The target is an AIG2-like family protein from Paracoccaceae.

Target sequence: MHYFAYGNLMDIDLMQSSCPSARPVAVARLDGYELRFVKCTDTAHGGCTLIEDPAAVTWGVHYEMSEQDRAALDDSAGVKERRWALKPVVVKGLDGNDYQTVTYYIPDDRGPHKPTDSYVGPIYKGAEALNLPADYRNRLRTIIDEALATGA

Starting nanobody binder, numbered sequentially along its chain: QVQLVESGGGLVQAGGSLRLSCAASRRLSSLFVMAWFRQAPGKEREFVAKILIGGGSTTYGDSVKGRFTISRDKGKNTVYLQMDSLKPEDTAVYYCAAKDITNFLVDSDEYDYWGQGTQVTVSS

Folding the sequences together gives this model.
Amino acid sequence: MHYFAYGNLMDIDLMQSSCPSARPVAVARLDGYELRFVKCTDTAHGGCTLIEDPAAVTWGVHYEMSEQDRAALDDSAGVKERRWALKPVVVKGLDGNDYQTVTYYIPDDRGPHKPTDSYVGPIYKGAEALNLPADYRNRLRTIIDEALATGA
Amino acid sequence: QVQLVESGGGLVQAGGSLRLSCAASRRLSSLFVMAWFRQAPGKEREFVAKILIGGGSTTYGDSVKGRFTISRDKGKNTVYLQMDSLKPEDTAVYYCAAKDITNFLVDSDEYDYWGQGTQVTVSS
């Protein structure tokens, strides 16, 4: 089973604590999407989503994992409740390969979400450990800083 | 399900010390955040302190920084709040709360589990 992580599950240690069978295959990019933080259908909750932007690129890591671990991840994401939904995507690996994979997005965006420190810490840790492009890491910091400035 | 039980509250003189305990009904994984909140009559609930069980990272509210210390036991099913240099303004019901951060896709600033609270009264 395949999964493209662009949020806090880019932290491989965190990913493997949730999904023990998960193995990183490639650092990869998804063209035409930008990461945002939004509330899901239950507005007490939120997280990372993708919005269409033809000029944007979102970087992350493509994983392989067992069917059991992928099913557990879907349950955690609330896929049956449509908190997150599955999106088939093609990501371009730094290894020169294209990967047909899946990722999560929030189908019912209920407005901006201010992320917690425990949610963003692994995003930064993962981005650094994966050595994502410097321009993207700067863009990611800007996105997170803007989300942290959301409402008070 | 996790049940949280606070203990160690009571009456103490200003300038004194008190230690609160929060016992969880089971051992908590490294992917839990444990916190203390307090609420005085007629006031909003106030954040006091939090600790990440796995890493031991701590954060304190401005009103208690330098006087209160949050810690955990080796079994990771009990957290403590050491309260020193107590003031009458520290009088409140103190609540233990826990948040399971194992579900990494879902973020919330709400805590999942709450204790019933323990009264702390600081007399002048």

All structures and binding outcomes here are computational estimates, and none has been measured.

What happens with arginine in place of the binder's Leu52, asparagine in place of Thr102 and glutamate in place of Ser108? The mutant is predicted to destabilize the complex and has no reliable pose. In the starting design, Ser108 in CDR3 hydrogen-bonds to the backbone of target Ala44 and rests against His45, while the other positions contribute little. No replacement can be singled out, and the start remains the running best.

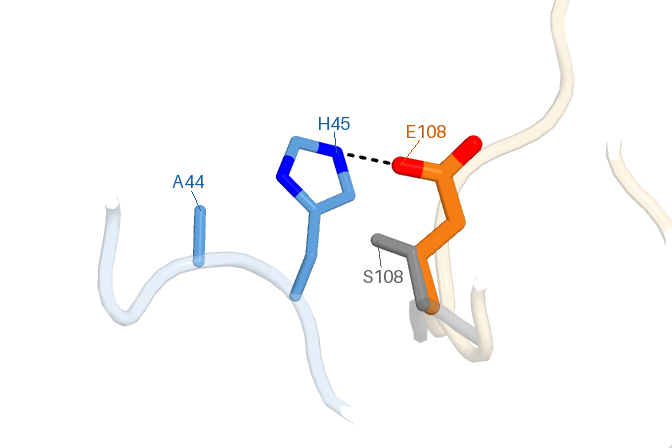
Glutamate in place of Ser108 is shown by target Ala44 and His45, with the old side chain gray, the new orange and target residues blue. Dashes in these pictures mark polar contacts in a single prediction; the text goes by what most predictions agree on, which may be fewer bonds.

How does the binder fare with tryptophan in place of Leu105 and asparagine in place of Asp107? Destabilization is predicted, again without a trustworthy pose. Leu105 lies against target Leu9, Leu73, Ala77 and Tyr104, where tryptophan may be too bulky. Asp107 hydrogen-bonds to target His113 and Thr116, and its charge may strengthen those bonds.

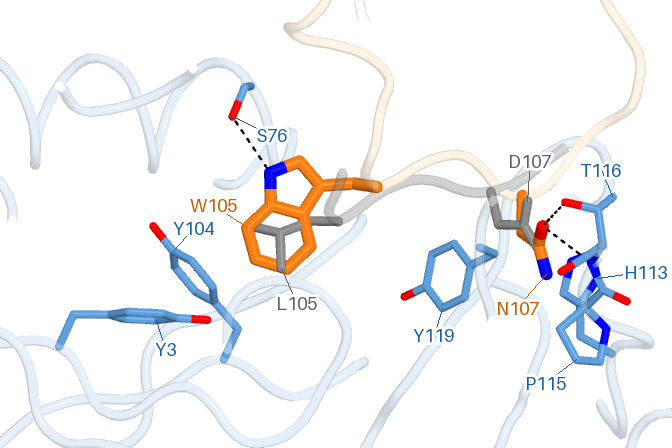
Tryptophan in place of Leu105 and asparagine in place of Asp107 appear with target Tyr104, His113, Thr116 and Tyr119.

What about tyrosine in place of Gly54, in CDR2? This is predicted to stabilize the complex and becomes the running best. Glycine makes no lasting contact, whereas tyrosine hydrogen-bonds to target Asp11 and packs against Asp13 and Leu14. A ring with a polar tip plausibly suits this partly acidic, partly hydrophobic patch. Binder Lys50 and Leu52 also gain contact with target Ser118, though Ser108 loses its backbone partner.

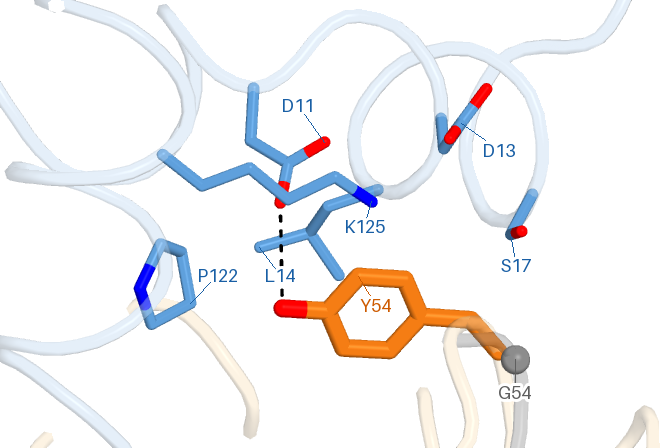
Tyrosine in place of Gly54 is shown by target Asp11, Asp13 and Leu14, with the old binder superposed on the new pose.

What follows from isoleucine in place of Leu52, valine in place of Ser108 and glutamate in place of Asp109? The prediction is strong destabilization, with no dependable pose. Leu52 normally meets target Ser118, Ser108 meets His45, and Asp109 only grazes Thr116. These contacts do not explain so large a loss from modest chemical changes.

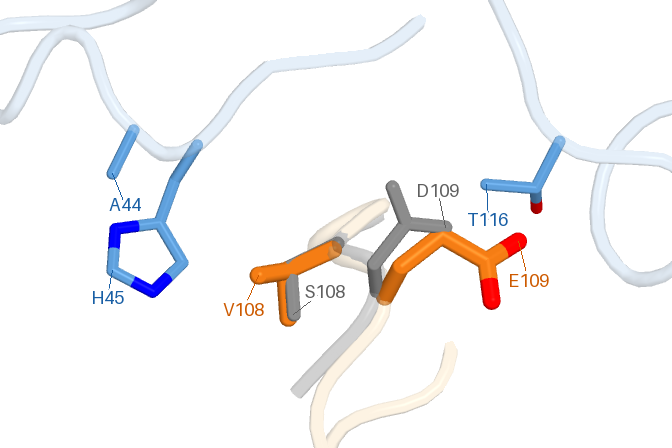
Valine in place of Ser108 and glutamate in place of Asp109 appear with target Ala44, His45 and Thr116.

What is the effect of serine in place of Tyr54 with glutamate in place of Ser108? Together they are predicted to destabilize the complex. Serine only skims the target's Asp11 to Leu14 patch, giving up tyrosine's packing and hydrogen bond. Glu108 gains a hydrogen bond to target His45, but binder Glu110 loses its own, so that may be merely an exchange.

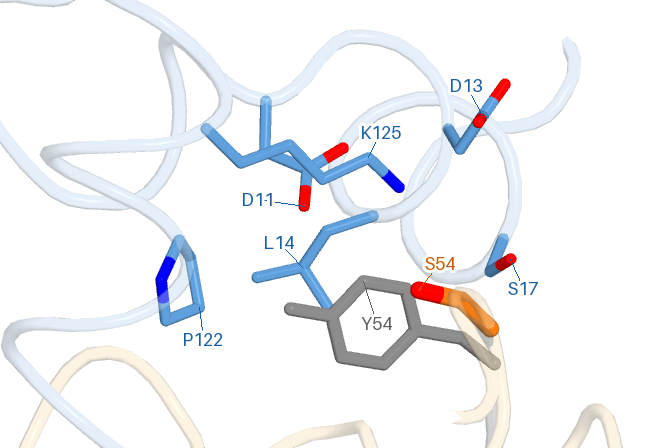
Serine in place of Tyr54 is drawn with target Asp11, Asp13 and Leu14.

And serine in place of Tyr54 with alanine in place of Val33, in CDR1? The modelled complex is destabilized. Ser54 again scarcely reaches the target, Ala33 loses valine's faint contact with target Ser118, and the salt bridge from binder Lys50 to target Asp117 disappears. Taken together, the serine mutants suggest that this side chain is too short.

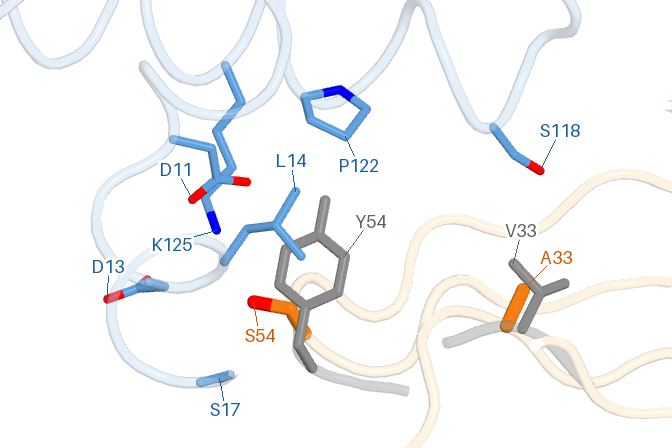
Serine in place of Tyr54 and alanine in place of Val33 appear with target Asp11, Leu14 and Ser118.

What comes of glycine in place of Tyr54 and tyrosine in place of Asn103? A large destabilization is predicted, and the pose is uncertain. Glycine removes the ring that covers target Asp13 and Leu14, undoing the earlier gain. Asn103 has no stable contact to lose, though a bulky replacement could disturb CDR3.

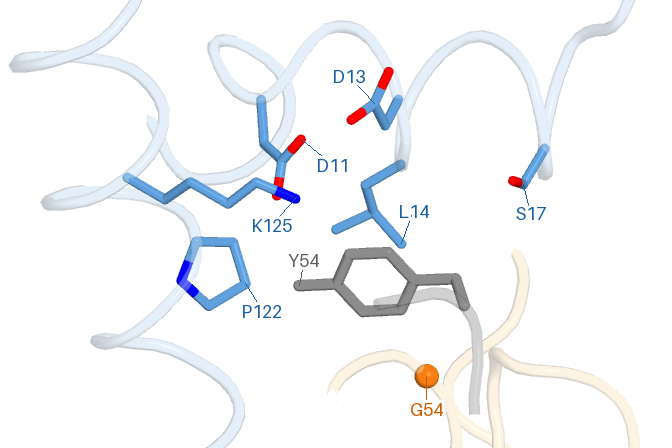
Glycine in place of Tyr54 is shown near target Asp11, Asp13 and Leu14.

How do tyrosine in place of Phe32 and asparagine in place of Tyr54 affect the complex? They are predicted to stabilize it, and both enter the running best. Tyr32 keeps phenylalanine's packing on target Leu14 and Ser118 and adds a hydrogen bond to the Ser118 backbone, presumably through its hydroxyl. Asn54 gives up target Asp11 but still meets Asp13 and hydrogen-bonds to Ser17. Their separate contributions are unknown.

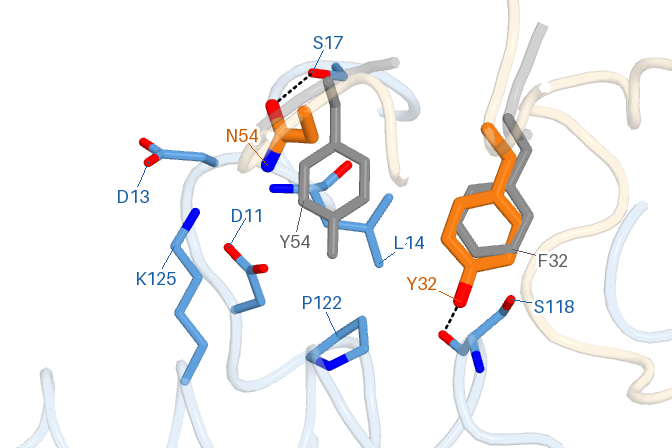
Asparagine in place of Tyr54 and tyrosine in place of Phe32 appear with target Asp13, Leu14, Ser17 and Ser118.

What happens with valine in place of Phe104 and histidine in place of Asp109? Stabilization is predicted, so this mutant takes over as the running best. Valine keeps the backbone hydrogen bond to target Asn8 and the packing on Leu9, trading Ser18 and Leu73 for Leu14, so a ring seems unnecessary here. Where aspartate only brushes target Thr116, His109 packs against it and hydrogen-bonds to the Lys114 backbone. Binder Ser108 also regains its bond to target Ala44.

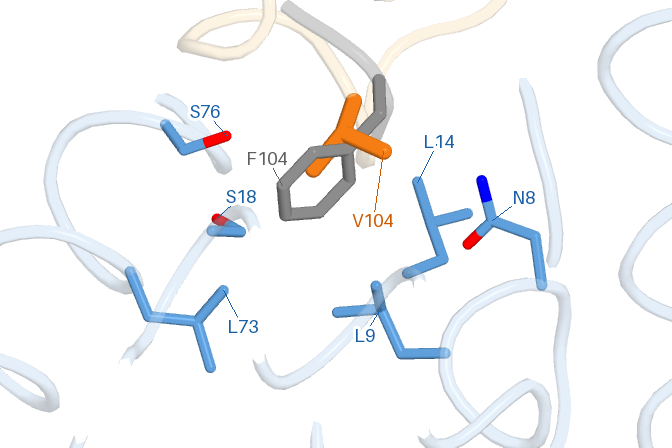
Valine in place of Phe104 is drawn with target Asn8, Leu9, Leu14, Ser18 and Leu73.

What about tryptophan in place of Tyr32 and phenylalanine in place of Lys50? These are predicted to destabilize the complex severely, and no convincing pose emerges. Tryptophan lacks the hydroxyl thought to reach the target's Ser118 backbone. Phenylalanine can neither form lysine's salt bridge with target Asp117 nor hydrogen-bond to Ser118. Either loss could matter.

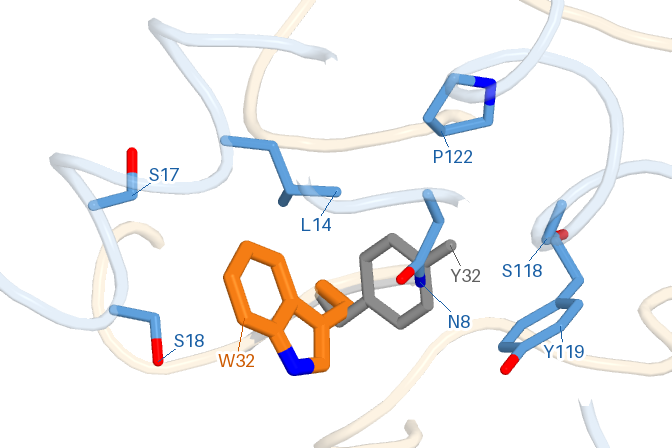
Tryptophan in place of Tyr32 appears with target Leu14, Ser118 and Tyr119, the mutant superposed on the earlier design's pose.

What results from glutamine in place of Lys99, valine in place of Leu105 and alanine in place of Val106? The combination is predicted to stabilize the complex and is carried forward. Val105 keeps target Ala77 and the backbone hydrogen bond to Tyr119, while exchanging Leu9 and Tyr104 for Ser76 and Trp84. Ala106 still meets target His45 and Trp84, and Gln99 sheds only a faint contact with Thr116. Smaller side chains may seat CDR3 more comfortably, even though binder Asn54 loses its bond to target Ser17.

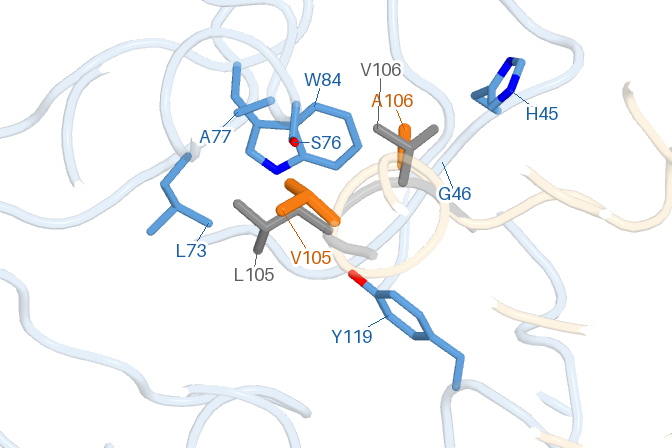
Valine in place of Leu105 and alanine in place of Val106 appear with target His45, Ser76, Ala77 and Trp84.

How does the running best respond to tyrosine in place of Asn54 and tyrosine in place of Asn103? The complex is destabilized in the prediction. Tyr54 adds target Ser17 to the existing Leu14 contact but makes no hydrogen bond to Asp11. Tyr103 settles against target His45, while binder Tyr32 loses its packing on Ser118. Since Tyr54 helps when introduced alone, suspicion leans toward Tyr103.

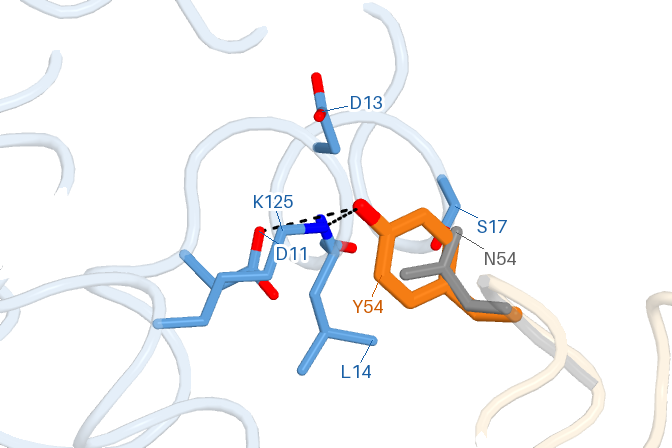
Tyrosine in place of Asn54 is shown with target Asp11, Leu14 and Ser17.

What of aspartate in place of Asn54 and lysine in place of Ser108? The computed result is a marked destabilization. Asp54 hydrogen-bonds to the target's Leu14 backbone but brings negative charge close to Asp11 and Asp13, which probably repel it. Lys108 stays against target His45 yet loses serine's bond to the Ala44 backbone.

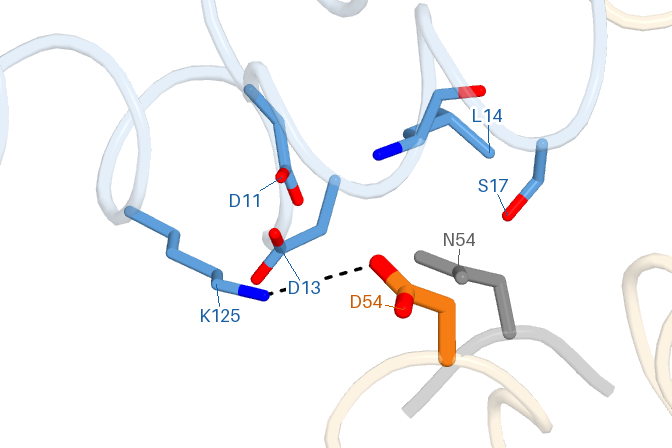
Aspartate in place of Asn54 is drawn with target Asp11, Asp13 and Leu14.

What is the result with leucine in place of each of Tyr32, Ala106 and Asp107? The mutant is predicted to destabilize the complex greatly and lacks a credible pose. Leucine's side chain cannot reproduce the hydrogen bonds from Tyr32 to target Ser118 or from Asp107 to target His113 and Thr116. At position 106 it may also crowd target His45 and Trp84.

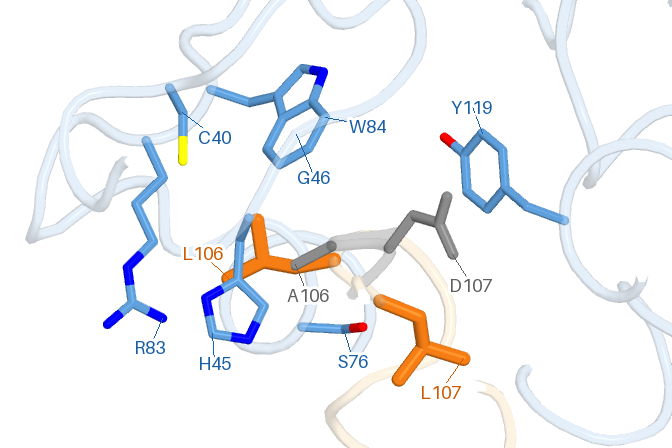
Leucines in place of Asp107 and Ala106 appear with target His45, Gly46, Trp84 and Tyr119.

What do tyrosine in place of Asn54 and glutamate in place of Gly55 do? They are predicted to stabilize the complex, giving a new running best. Beyond asparagine's contact with target Leu14, Tyr54 packs against Asp11 and Asp13 and hydrogen-bonds to Asp11. Where glycine has no steady partner, Glu55 forms a salt bridge with target Lys125. It also lies near Asp11, but the pair's gains apparently outweigh any repulsion.

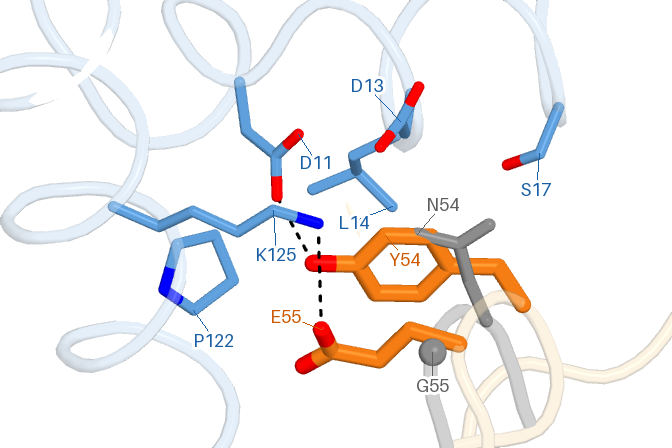
Tyrosine in place of Asn54 and glutamate in place of Gly55 appear with target Asp11, Asp13, Leu14 and Lys125.

How about phenylalanine in place of Tyr54 and arginine in place of Ser108? Substantial destabilization is predicted. Phenylalanine still covers target Asp13 and Leu14 but has no hydroxyl for Asp11. Arginine keeps target His45 and loses the Ala44 hydrogen bond. Binder Val104 also parts from target Leu9 and Leu14, suggesting that CDR3 shifts.

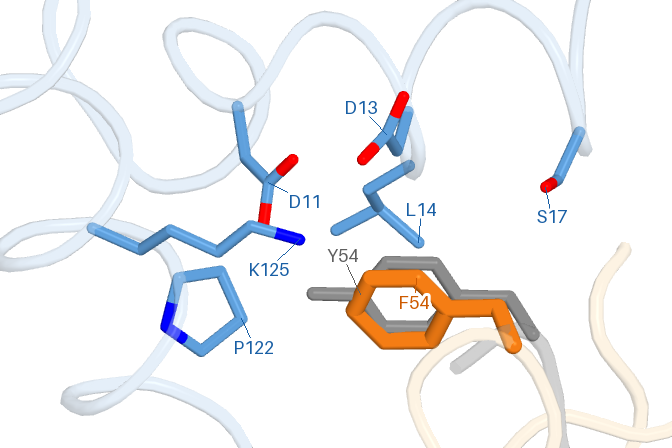
Phenylalanine in place of Tyr54 is shown with target Asp11, Asp13 and Leu14.

What does isoleucine in place of Asp107 do on its own? It is predicted to destabilize the complex sharply. Isoleucine keeps the backbone pairing with target Gly46 and packs against Phe37, Gly47, His113, Pro115 and Tyr119. However, the hydrogen bonds to His113 and Thr116 vanish, as does the one from binder Ser108 to target Ala44. Hydrophobic packing appears to be a poor substitute for this polar network.

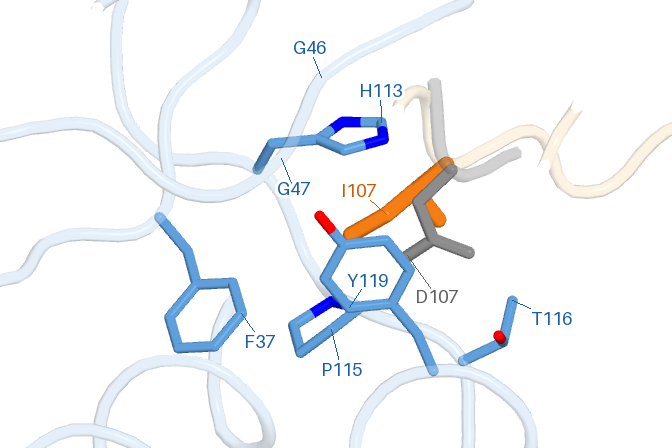
Isoleucine in place of Asp107 is drawn with target Phe37, Gly46, His113, Thr116 and Tyr119.

The overall best is the mutant that introduces Tyr54 and Glu55 together, and it also carries Tyr32, Gln99, Val104, Val105, Ala106 and His109. Its interface is modelled with confidence, and it is predicted to stabilize the complex greatly relative to the start.

Final binder sequence: QVQLVESGGGLVQAGGSLRLSCAASRRLSSLYVMAWFRQAPGKEREFVAKILIYEGSTTYGDSVKGRFTISRDKGKNTVYLQMDSLKPEDTAVYYCAAQDITNVVADSHEYDYWGQGTQVTVSS

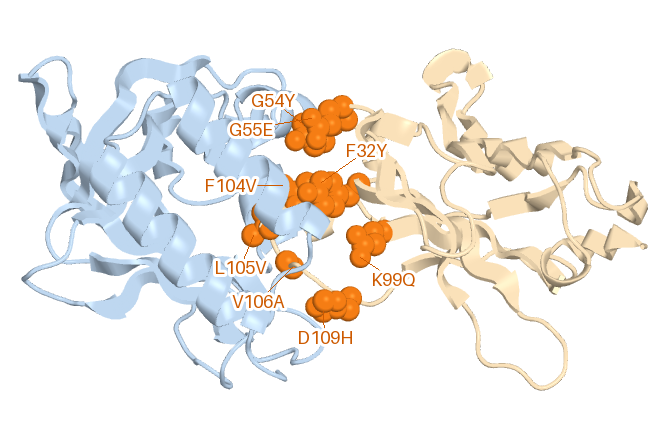
The whole final complex shows the target in pale blue and the binder in pale orange, with side chains that differ from the start as orange spheres.

The predictions favor a CDR3 anchored by aspartate at 107, hydrogen-bonded to target His113 and Thr116. Before it, compact hydrophobic side chains at 104 to 106 meet target Leu9, Leu14, Ala77 and Trp84, while the loop's backbone bonds to Asn8, Gly46 and Tyr119. After it, serine at 108 and histidine at 109 reach the target backbone at Ala44 and Lys114.

In the other loops, the favored residues combine packing with polar contacts: tyrosine at 32 for target Leu14 and Ser118, lysine at 50 for Asp117, and tyrosine at 54 for Asp11, Asp13 and Leu14, with glutamate at 55 reaching Lys125. Asparagine is also workable at 54.

The clearest thing to avoid is a hydrophobic replacement for Asp107. On evidence from combined replacements, the predictions also disfavor aspartate or very small residues at 54, added bulk at 103, 105 or 106, larger residues at 108, and giving up the hydroxyl at 32 or the positive charge at 50.